# Changing a nanobody against RPABC1

The target is RPABC1, a subunit of DNA-directed RNA polymerases I, II and III, from Gigasporaceae.

Target sequence: MAYETYNKITSEDEFMRMFRIYRTTHEMLKDRGYVVPEGFDKYNYFHRHCVRDGELVKELMMFQVQKEHYPGDRILVLFPDIKTIGINYMKDVCVRLRDLEIGKAIIIYPGTFTIQASKAVQSMNTTEESLYKVELFSERELVVNITQHEFVPKHIVLSAEEKRALLKK

Starting nanobody, numbered sequentially along the chain: QVQLVQSGGGLVQAGGSLRLSCAASVRLSSFPIIGWYRQAPGKQRELVADIYNGGRTNYADSGKGRFTISRDNAKNTVYLQMNRLKPEDTAVYYCHAVPILSLRQEAWGQGTQVTVSS

Structure prediction before any mutation:
């Protein structure tokens, strides 16, 4: 089960970039009513949990949160280190969601999706019998924290899949 | 509560082999990283090997080329195969699992003695 991956992340500039993405992701979930851990907005918290032996380990960035008054309403957030996400990765996500008994996921991808993977996500999100709902965000779209700083002129650019998910609400 | 139950270990002659096992009470997908540490008398606990949920492995220099970490998801078990054992491999070996952050349940196995006689 080998995926085409990026080089190891060992520079402080990359740590800071990934911290901003991590922080923005938690802020987004907090705004949706999920309970997020104290300290998610502090670099030392991120570094302590996600950096191991001088390398940022994206698998350690993975987290889950739940809504305050609906504890069965949980969401898993994944930060794959995979250049092109295909159907096999989506199958792995579904196995992980089943094993954790979580019905929803957010995938924050660094590169691209195959057409098959995009269609799989679309099918999961539109099929009434589907056990899982999956949202996709590009890392680039989450570098800026727009929820805390409405005066930031740069807008988050939603992926095609994210725009479609929003339009269905 | 996550439980890690270790088995294997014991006394072996130098040059011999042992396989350590670590069975988890939950699915291995609940851990981004699972692996093995060891602690020899008078020394600090040190990493031996670990395996990421995606399959990447890391080995400490002391066991590189002699030790192999693997997992069996169907049995919720991680293995450490130790070949060409040396007296300096004598230690208590601990299974360790790194949780998904929001679960906050770091887990350690009970430890198993490995003794390599000359």
């Amino acid at each position: 089960m080998a995926y085409e991956t990026y080089n190891k992340i060992t520079s402080e500039d990359e740590f800071m970039r990934m911290f901003r993405i991590y922080r923005t992701t938690h802020e987004m979930l907090k705004d949706r009513g999920y309970v997020v851990p104290e300290g998610f907005d502090k670099y030392n918290y991120f570094h302590r949990h996600c950096v191991r032996d001088g390398e940022l380990v994206k698998e350690l960035m993975m987290f889950q949160v739940q809504k305050e008054h609906y504890p069965g309403d949980r969401i898993l957030v994944l930060f794959p280190d995979i250049k092109t996400i295909g159907i096999n990765y989506m199958k792995d996500v579904c196995v992980r969601l089943r094993d954790l008994e979580i019905g929803k996921a957010i995938i924050i991808y660094p590169g691209t999706f195959t057409i098959q993977a995009s269609k799989a996500v679309q099918s999961m999100n539109t099929t009434e019998e589907s056990l899982y709902k999956v949202e996709l965000f590009s890392e680039r779209e989450l570098v800026v924290n727009i929820t805390q700083h409405e005066f930031v002129p740069k807008h988050i650019v939603l992926s095609a899949e994210e725009k479609r998910a929003l339009l269905k609400k | 509560q996550v439980q890690l139950v270790q088995s294997g270990g014991g006394l072996v002659q130098a040059g011999g082999s042992l396989r350590l096992s670590c069975a988890a009470s939950v699915r291995l997908s609940s851990f981004p990283i699972i692996g093995w540490y060891r602690q020899a008398p008078g020394k600090q606990r040190e990493l031996v090997a670990d395996i990421y949920n995606g399959g990447r492995t890391n080995y400490a220099d002391s066991g590189k080329g002699r030790f192999t970490i693997s997992r069996d998801n169907a049995k919720n078990t991680v293995y450490l195969q130790m070949n060409r054992l040396k007296p300096e491999d004598t230690a208590v070996y601990y299974c360790h699992a790194v949780p998904i952050l929001s679960l906050r349940q770091e887990a350690w196995g009970q430890g198993t003695q490995v003794t390599v006689s000359s």

All structures and binding outcomes here are computed predictions, not measurements.

## Ser29 to Asn

What does changing the binder's Ser29 to Asn do to target engagement?

Probably very little, so the starting design remains the running best. In CDR1, serine hydrogen-bonds to target Asp99, whereas asparagine makes a backbone hydrogen bond with target Arg96. The pose shifts, gaining a contact with target Gln64 and losing others with target Arg52 and Leu60, and these trades may cancel.

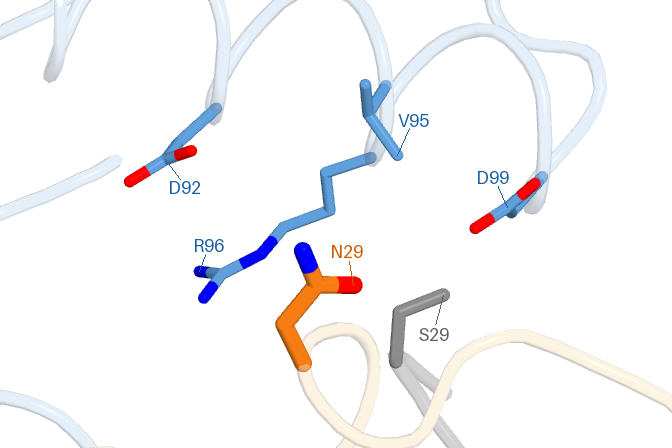
Ser29 to Asn near target Val95, Arg96 and Asp99, with the old side chain gray, the new one orange and target residues blue. Each close-up shows one of several predicted models, with close polar atoms joined by dashes; the text follows the consensus of the predictions, so the two can differ.

## Asn53 to Ser

With Asn53 changed to Ser, does the binder become less sticky?

No, it is predicted to be far stickier, and this variant becomes the running best. Asparagine in CDR2 rests against target Arg96, while serine only grazes target Glu59 and Arg96. No new bond explains the gain, though a smaller side chain may relieve crowding.

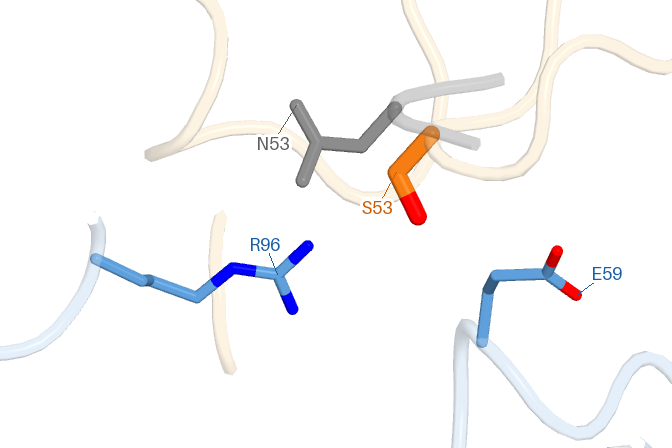
Asn53 to Ser beside target Glu59 and Arg96.

## Arg56 to Trp

If we change Arg56 to Trp, do we lose affinity?

Yes, predicted affinity falls sharply, so arginine stays. This CDR2 residue forms a salt bridge with target Glu55, despite lying against the positive target Lys8. Tryptophan cannot supply that charge pairing, which may matter, but its modelled pose is too uncertain to interpret.

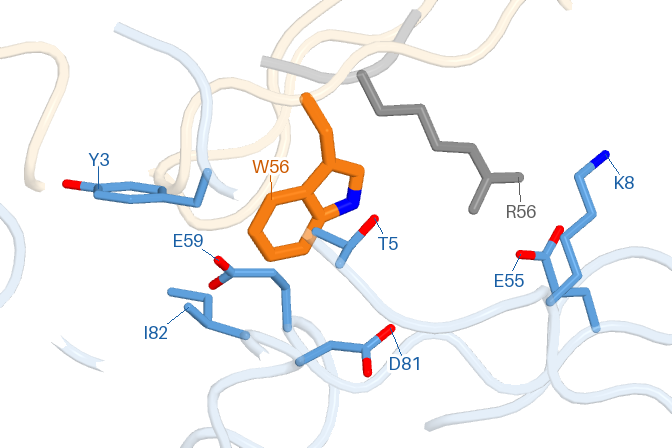
Arg56 to Trp, with target residues including Lys8, Glu55 and Glu59.

## Val98 to Phe and Ile100 to Leu

Does a variant with Val98 to Phe and Ile100 to Leu bind less or more avidly than the running best?

Far less avidly in the prediction, and both CDR3 changes are dropped. Phenylalanine keeps valine's contact with target Leu60 and adds target Arg52. Isoleucine nestles among target Met62, Phe63, Leu76 and Leu100, while its replacement reaches only target Met62 and Gln64. Lost hydrophobic contact is a plausible cause, though neither change is tested alone.

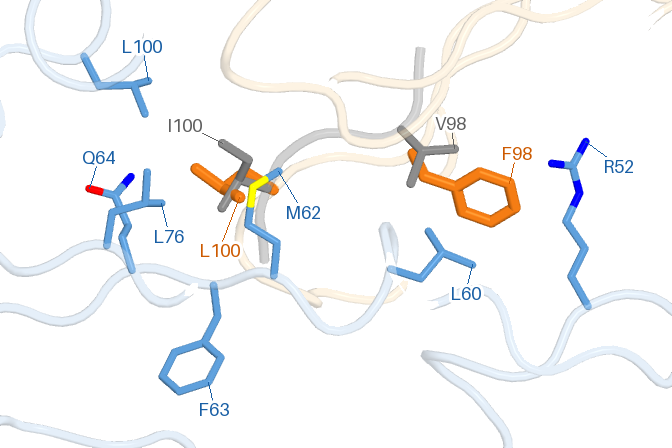
Val98 to Phe and Ile100 to Leu among target Arg52, Leu60, Met62, Phe63, Gln64, Leu76 and Leu100.

## Ile33 to Leu, Gly54 to Ser, Ile100 to Phe and Leu101 to Met

How does engagement respond to Ile33 to Leu, Gly54 to Ser, Ile100 to Phe and Leu101 to Met together?

It is expected to weaken greatly, and none is kept. The pose shifts, and binder Ser54 gains a hydrogen bond to target Glu59. However, target Arg52 loses its contact with binder position 33 and its salt bridge with binder Asp50. Binder Phe100 trades target Phe63 for Gln64, and binder Met101 lacks leucine's backbone pairing with that glutamine. Any of these losses could contribute.

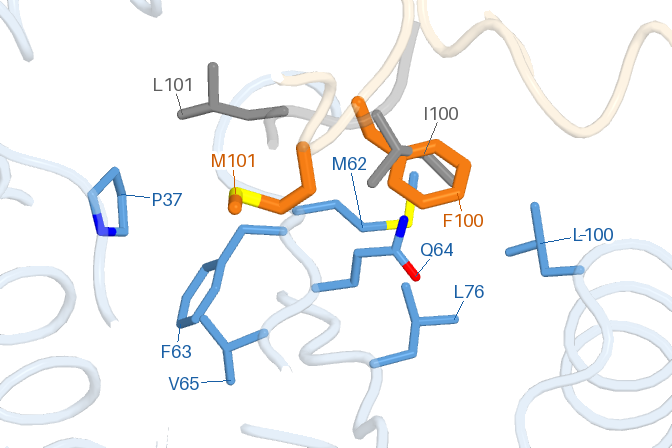
Ile100 to Phe and Leu101 to Met, with target residues including Met62, Phe63 and Gln64.

## Arg27 to Lys, Ser29 to Trp, Ser53 to Arg and Leu101 to Met

Is the binder less sticky with Arg27 to Lys, Ser29 to Trp, Ser53 to Arg and Leu101 to Met?

Yes, it is modelled as much less sticky, so the running best stands. Binder Lys27 and Trp29 touch target Asp99 without the earlier salt bridge and hydrogen bond. Binder Arg53 pairs with target Asp92 but brings positive charge beside target Arg96, and the backbone bond at binder position 101 moves from target Gln64 to Met62. The individual effects cannot be separated.

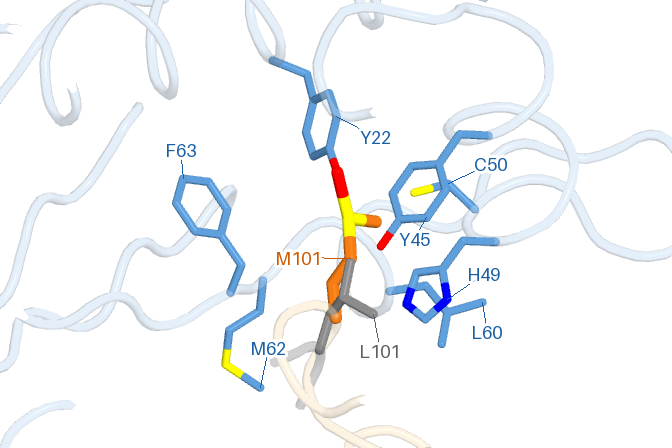
Leu101 to Met, with target residues including Tyr22, His49, Met62 and Phe63.

## Ser29 to Glu

Does changing Ser29 to Glu cost affinity?

Yes, computed affinity falls, and the change is discarded. Serine's hydrogen bonds with target Arg96 and Asp99 disappear, and glutamate places a negative charge near that aspartate. Repulsion probably adds to the cost of the missing bonds.

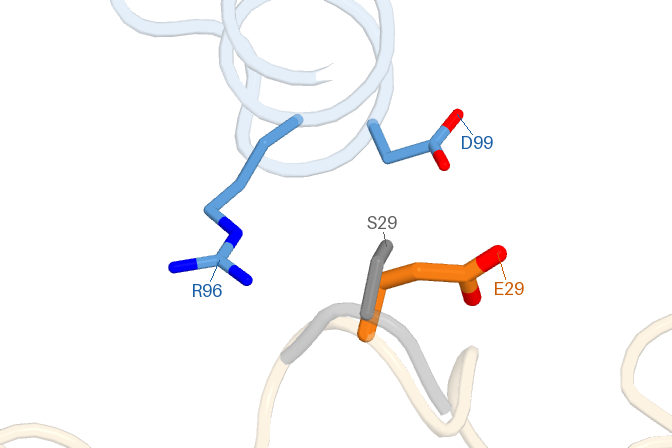
Ser29 to Glu beside target Arg96 and Asp99.

## Ser29 to Arg

Would the Ser29 to Arg variant bind less or more avidly?

More avidly, by prediction, making it the running best. Arginine keeps the backbone hydrogen bond with target Arg96, lies along target Val95 and Arg96, and forms a salt bridge with target Asp99. Its reach and charge appear to outweigh any repulsion from nearby target Arg98.

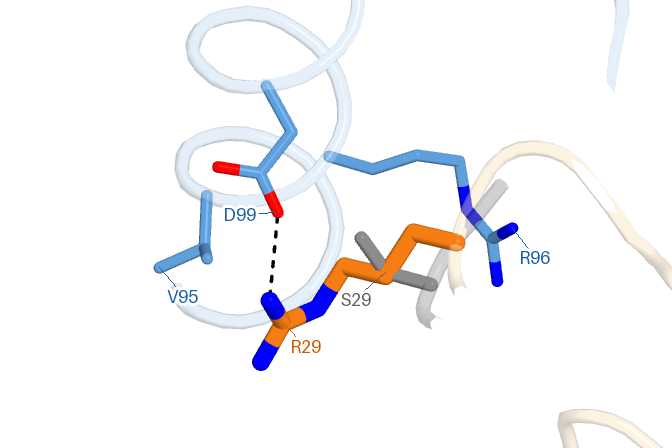
Ser29 to Arg with target Val95, Arg96 and Asp99.

## Ser53 to Trp

What should we expect for engagement from Ser53 to Trp?

Much weaker engagement is predicted, so serine stays. Tryptophan leans on target Arg96, while binder Arg29 stops resting against that residue and binder Leu101 loses its backbone bond with target Gln64. A bulky ring here may unsettle contacts elsewhere.

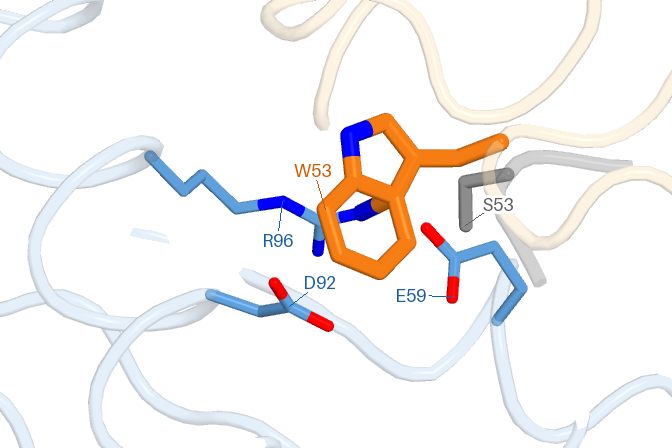
Ser53 to Trp near target Glu59, Asp92 and Arg96.

## Arg29 to Asn

Does Arg29 to Asn leave the binder less sticky?

Yes, it is less sticky in the model, and arginine is retained. Asparagine still touches target Arg96 and Asp99, but offers the aspartate a neutral hydrogen bond in place of a salt bridge. That exchange may explain the decline, along with the lost backbone bond between binder Leu101 and target Gln64.

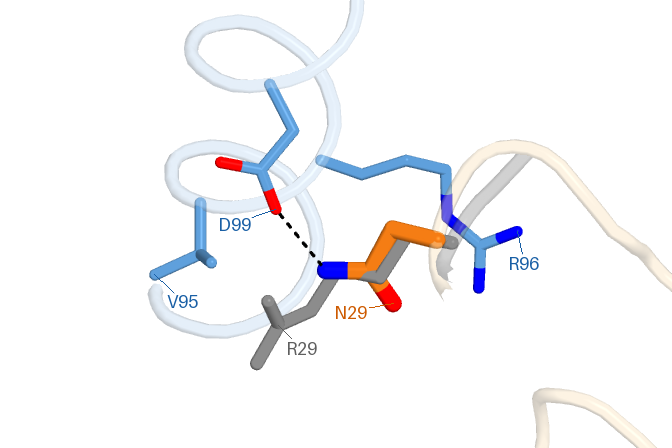
Arg29 to Asn with target Val95, Arg96 and Asp99.

## Pro32 to Lys

If we change Pro32 to Lys, does affinity drop?

No, predicted affinity is about the same, and the running best is unchanged. Proline in CDR1 touches target Glu59, whereas lysine hydrogen-bonds to the backbone of target Leu60 and Met62. Binder Ile100 gains a backbone bond with target Gln64, but binder Arg29 loses one with target Arg96. Gains and losses seem to balance.

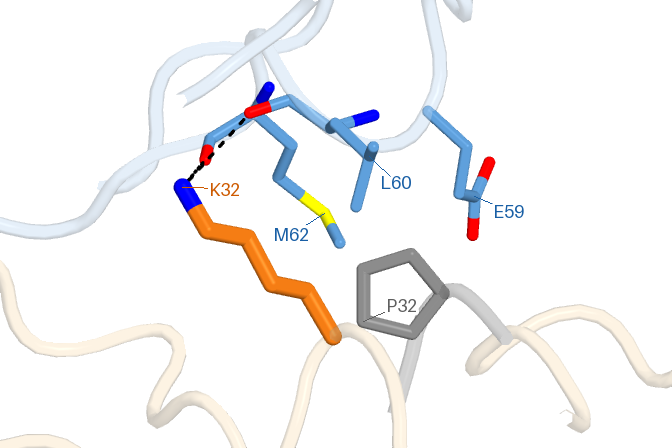
Pro32 to Lys beside target Glu59, Leu60 and Met62.

## Arg29 to Lys

Is binding less or more avid with Arg29 to Lys?

It is computed to be far less avid, so the change is dropped. Lysine keeps the positive charge but only brushes target Asp92 and Arg96, with no salt bridge to target Asp99. Charge alone seems insufficient, and arginine's longer reach and flat, hydrogen-bonding tip may fit this helix better.

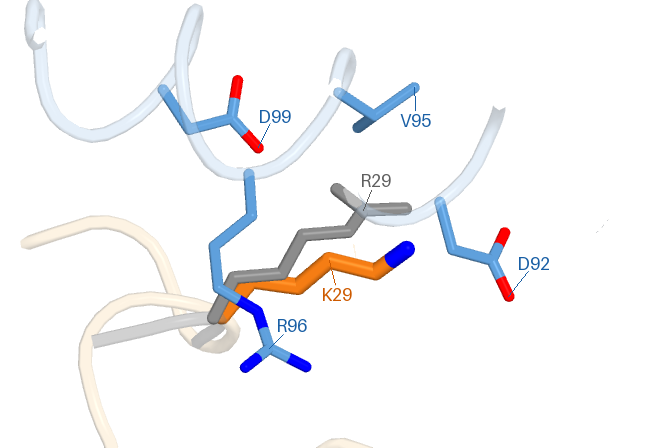
Arg29 to Lys near target Asp92, Val95, Arg96 and Asp99.

## Ser30 to Asp and Arg104 to Thr

What follows for engagement from Ser30 to Asp with Arg104 to Thr?

A large loss is predicted, and neither is carried forward. Binder Ser30 hardly meets the target, but aspartate sits against the like-charged target Asp99, which loses its salt bridge with binder Arg29. Binder position 104 makes no stable contact either way. Repulsion is the visible suspect, although the pair does not isolate it.

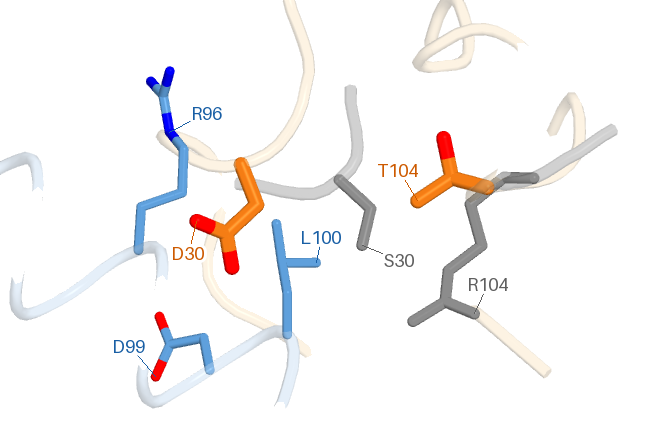
Ser30 to Asp and Arg104 to Thr, with target Arg96, Asp99 and Leu100.

## Ser53 to Gly

Does stickiness decline when Ser53 changes to Gly?

Yes, predicted stickiness declines steeply, and serine remains. Both residues only skim target Glu59 and Arg96, so local contacts do not explain the result. Binder Arg29 loses its backbone bond with target Arg96, and binder Tyr52 leaves target Glu59, perhaps because glycine loosens the loop.

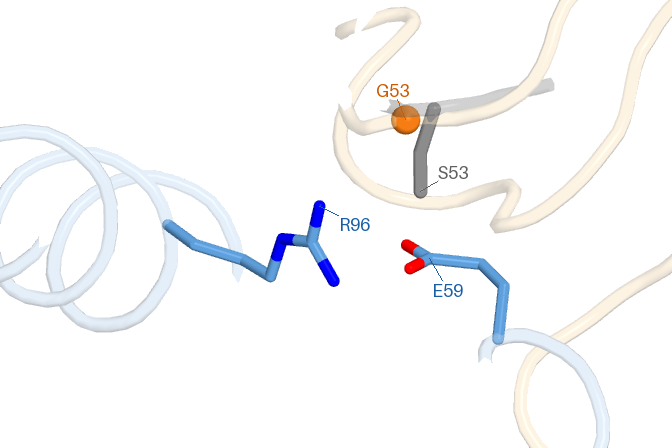
Ser53 to Gly beside target Glu59 and Arg96.

## Arg29 to Asn, Pro32 to Lys, Gly54 to Ser and Leu101 to Phe

If we combine Arg29 to Asn, Pro32 to Lys, Gly54 to Ser and Leu101 to Phe, do we lose affinity?

No, we gain predicted affinity, and all four enter the running best. In a shifted pose, binder Lys32 bonds to the backbone of target Leu60 and Met62, and binder Ser54 hydrogen-bonds to target Glu59. Binder Phe101 lies against target Gln64 and Gln66, while the backbone pairing with target Gln64 passes from binder position 101 to Ile100.

Target Asp99 loses its salt bridges with binder positions 27 and 29, so the new contacts apparently compensate. Alone, Arg29 to Asn is unfavorable and Pro32 to Lys is neutral, and no single change can be credited here.

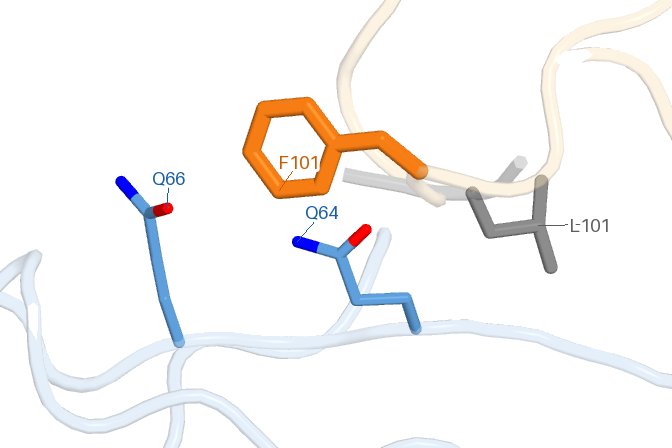
Leu101 to Phe near target Gln64 and Gln66, with the old binder laid onto the new pose.

## Leu103 to Pro

Does the Leu103 to Pro variant hold the target less or more avidly?

Far less avidly, the model predicts, so leucine stays. In CDR3 it touches target Val35 and Pro37, while proline finds no lasting contact. Binder Arg27 regains its salt bridge with target Asp99, but backbone bonds with target Glu59 and Gln64 disappear. Proline may both remove a hydrophobic contact and distort the loop.

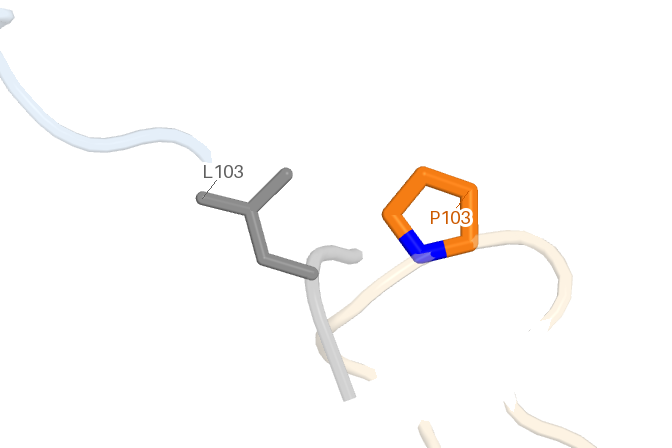
Leu103 to Pro, with the old binder laid onto the new pose and no target residue close enough to draw.

## Lys32 to Pro and Ile100 to Ala

How do Lys32 to Pro and Ile100 to Ala affect engagement?

It is expected to be much weaker, and both are rejected. The pose shifts, and proline touches target Glu59, Leu60 and Met62 without lysine's hydrogen bonds. Alanine retains target Met62 but loses target Phe63, Gln64 and Leu100. Either the missing bonds or the smaller hydrophobic surface could be responsible.

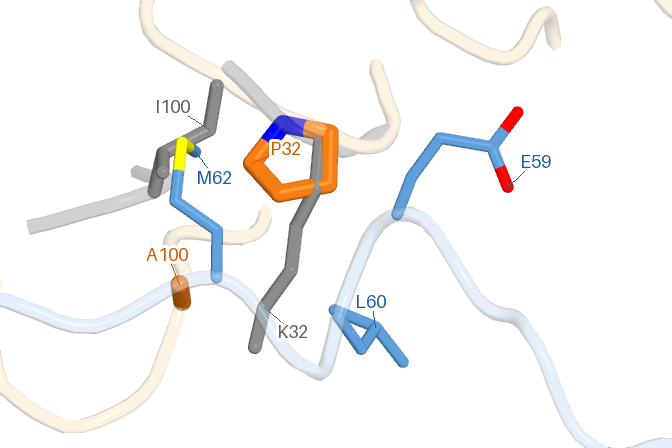
Lys32 to Pro and Ile100 to Ala near target Glu59, Leu60 and Met62, with the old binder laid onto the new pose.

## Ile33 to Met and Pro99 to Leu

With Ile33 to Met and Pro99 to Leu, is the binder less sticky?

No, it is predicted to be stickier, and both are kept. Methionine touches target Arg52 and Leu60 as isoleucine does, and binder position 99 has no stable contact before or after. Binder Arg27 recovers its salt bridge with target Asp99, while some hydrogen bonds elsewhere are lost. The contacts do not clearly explain the gain, though replacing proline may let CDR3 settle differently.

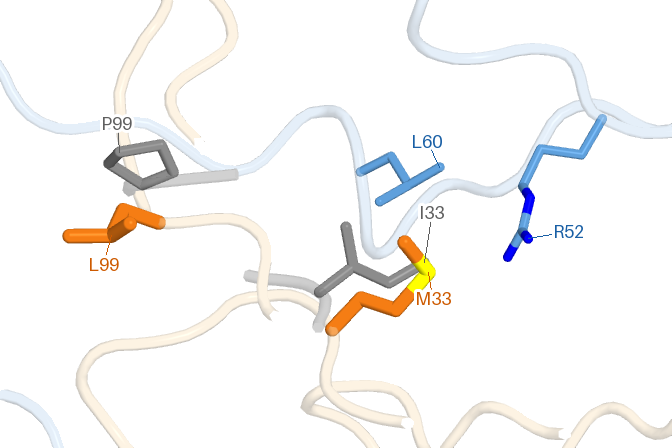
Ile33 to Met and Pro99 to Leu, with target Arg52 and Leu60.

## The resulting design

Which design is best overall?

The last variant, which has a confidently modelled interface and is predicted to bind far better than the start. It carries Ser29 to Asn, Pro32 to Lys, Ile33 to Met, Asn53 to Ser, Gly54 to Ser, Pro99 to Leu and Leu101 to Phe.

Final sequence: QVQLVQSGGGLVQAGGSLRLSCAASVRLNSFKMIGWYRQAPGKQRELVADIYSSGRTNYADSGKGRFTISRDNAKNTVYLQMNRLKPEDTAVYYCHAVLIFSLRQEAWGQGTQVTVSS

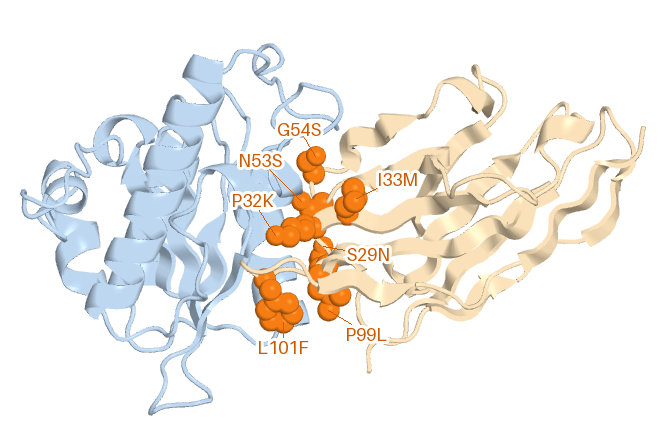
The final complex, with the target pale blue, the binder pale orange and side chains that differ from the start as orange spheres.

## What does this target want from a binder?

In CDR1, the predictions favor polar partners for the target helix bearing Arg96 and Asp99. Binder Arg27 supplies a salt bridge and Asn29 supplies hydrogen bonds, although arginine does best at position 29 among single changes. Binder Lys32 bonds to the target backbone, and binder Met33 covers target Arg52 and Leu60.

In CDR2, they favor complementary charges, with binder Asp50 facing target Arg52 and binder Arg56 facing target Glu55 and Glu59. Binder Tyr52 and Ser54 add hydrogen bonds. At binder position 53, small, polar serine far outperforms asparagine, tryptophan and glycine.

In CDR3, they favor hydrophobic side chains: binder Ile100 against target Met62 and Phe63, binder Phe101 against target Gln64, and binder Leu103 against target Pro37 and Tyr45. Every variant replacing Ile100 fares far worse, though always alongside other changes.

The predictions disfavor acidic side chains near target Asp99 and, in the binder, lysine at 29, tryptophan at 56 and proline at 103.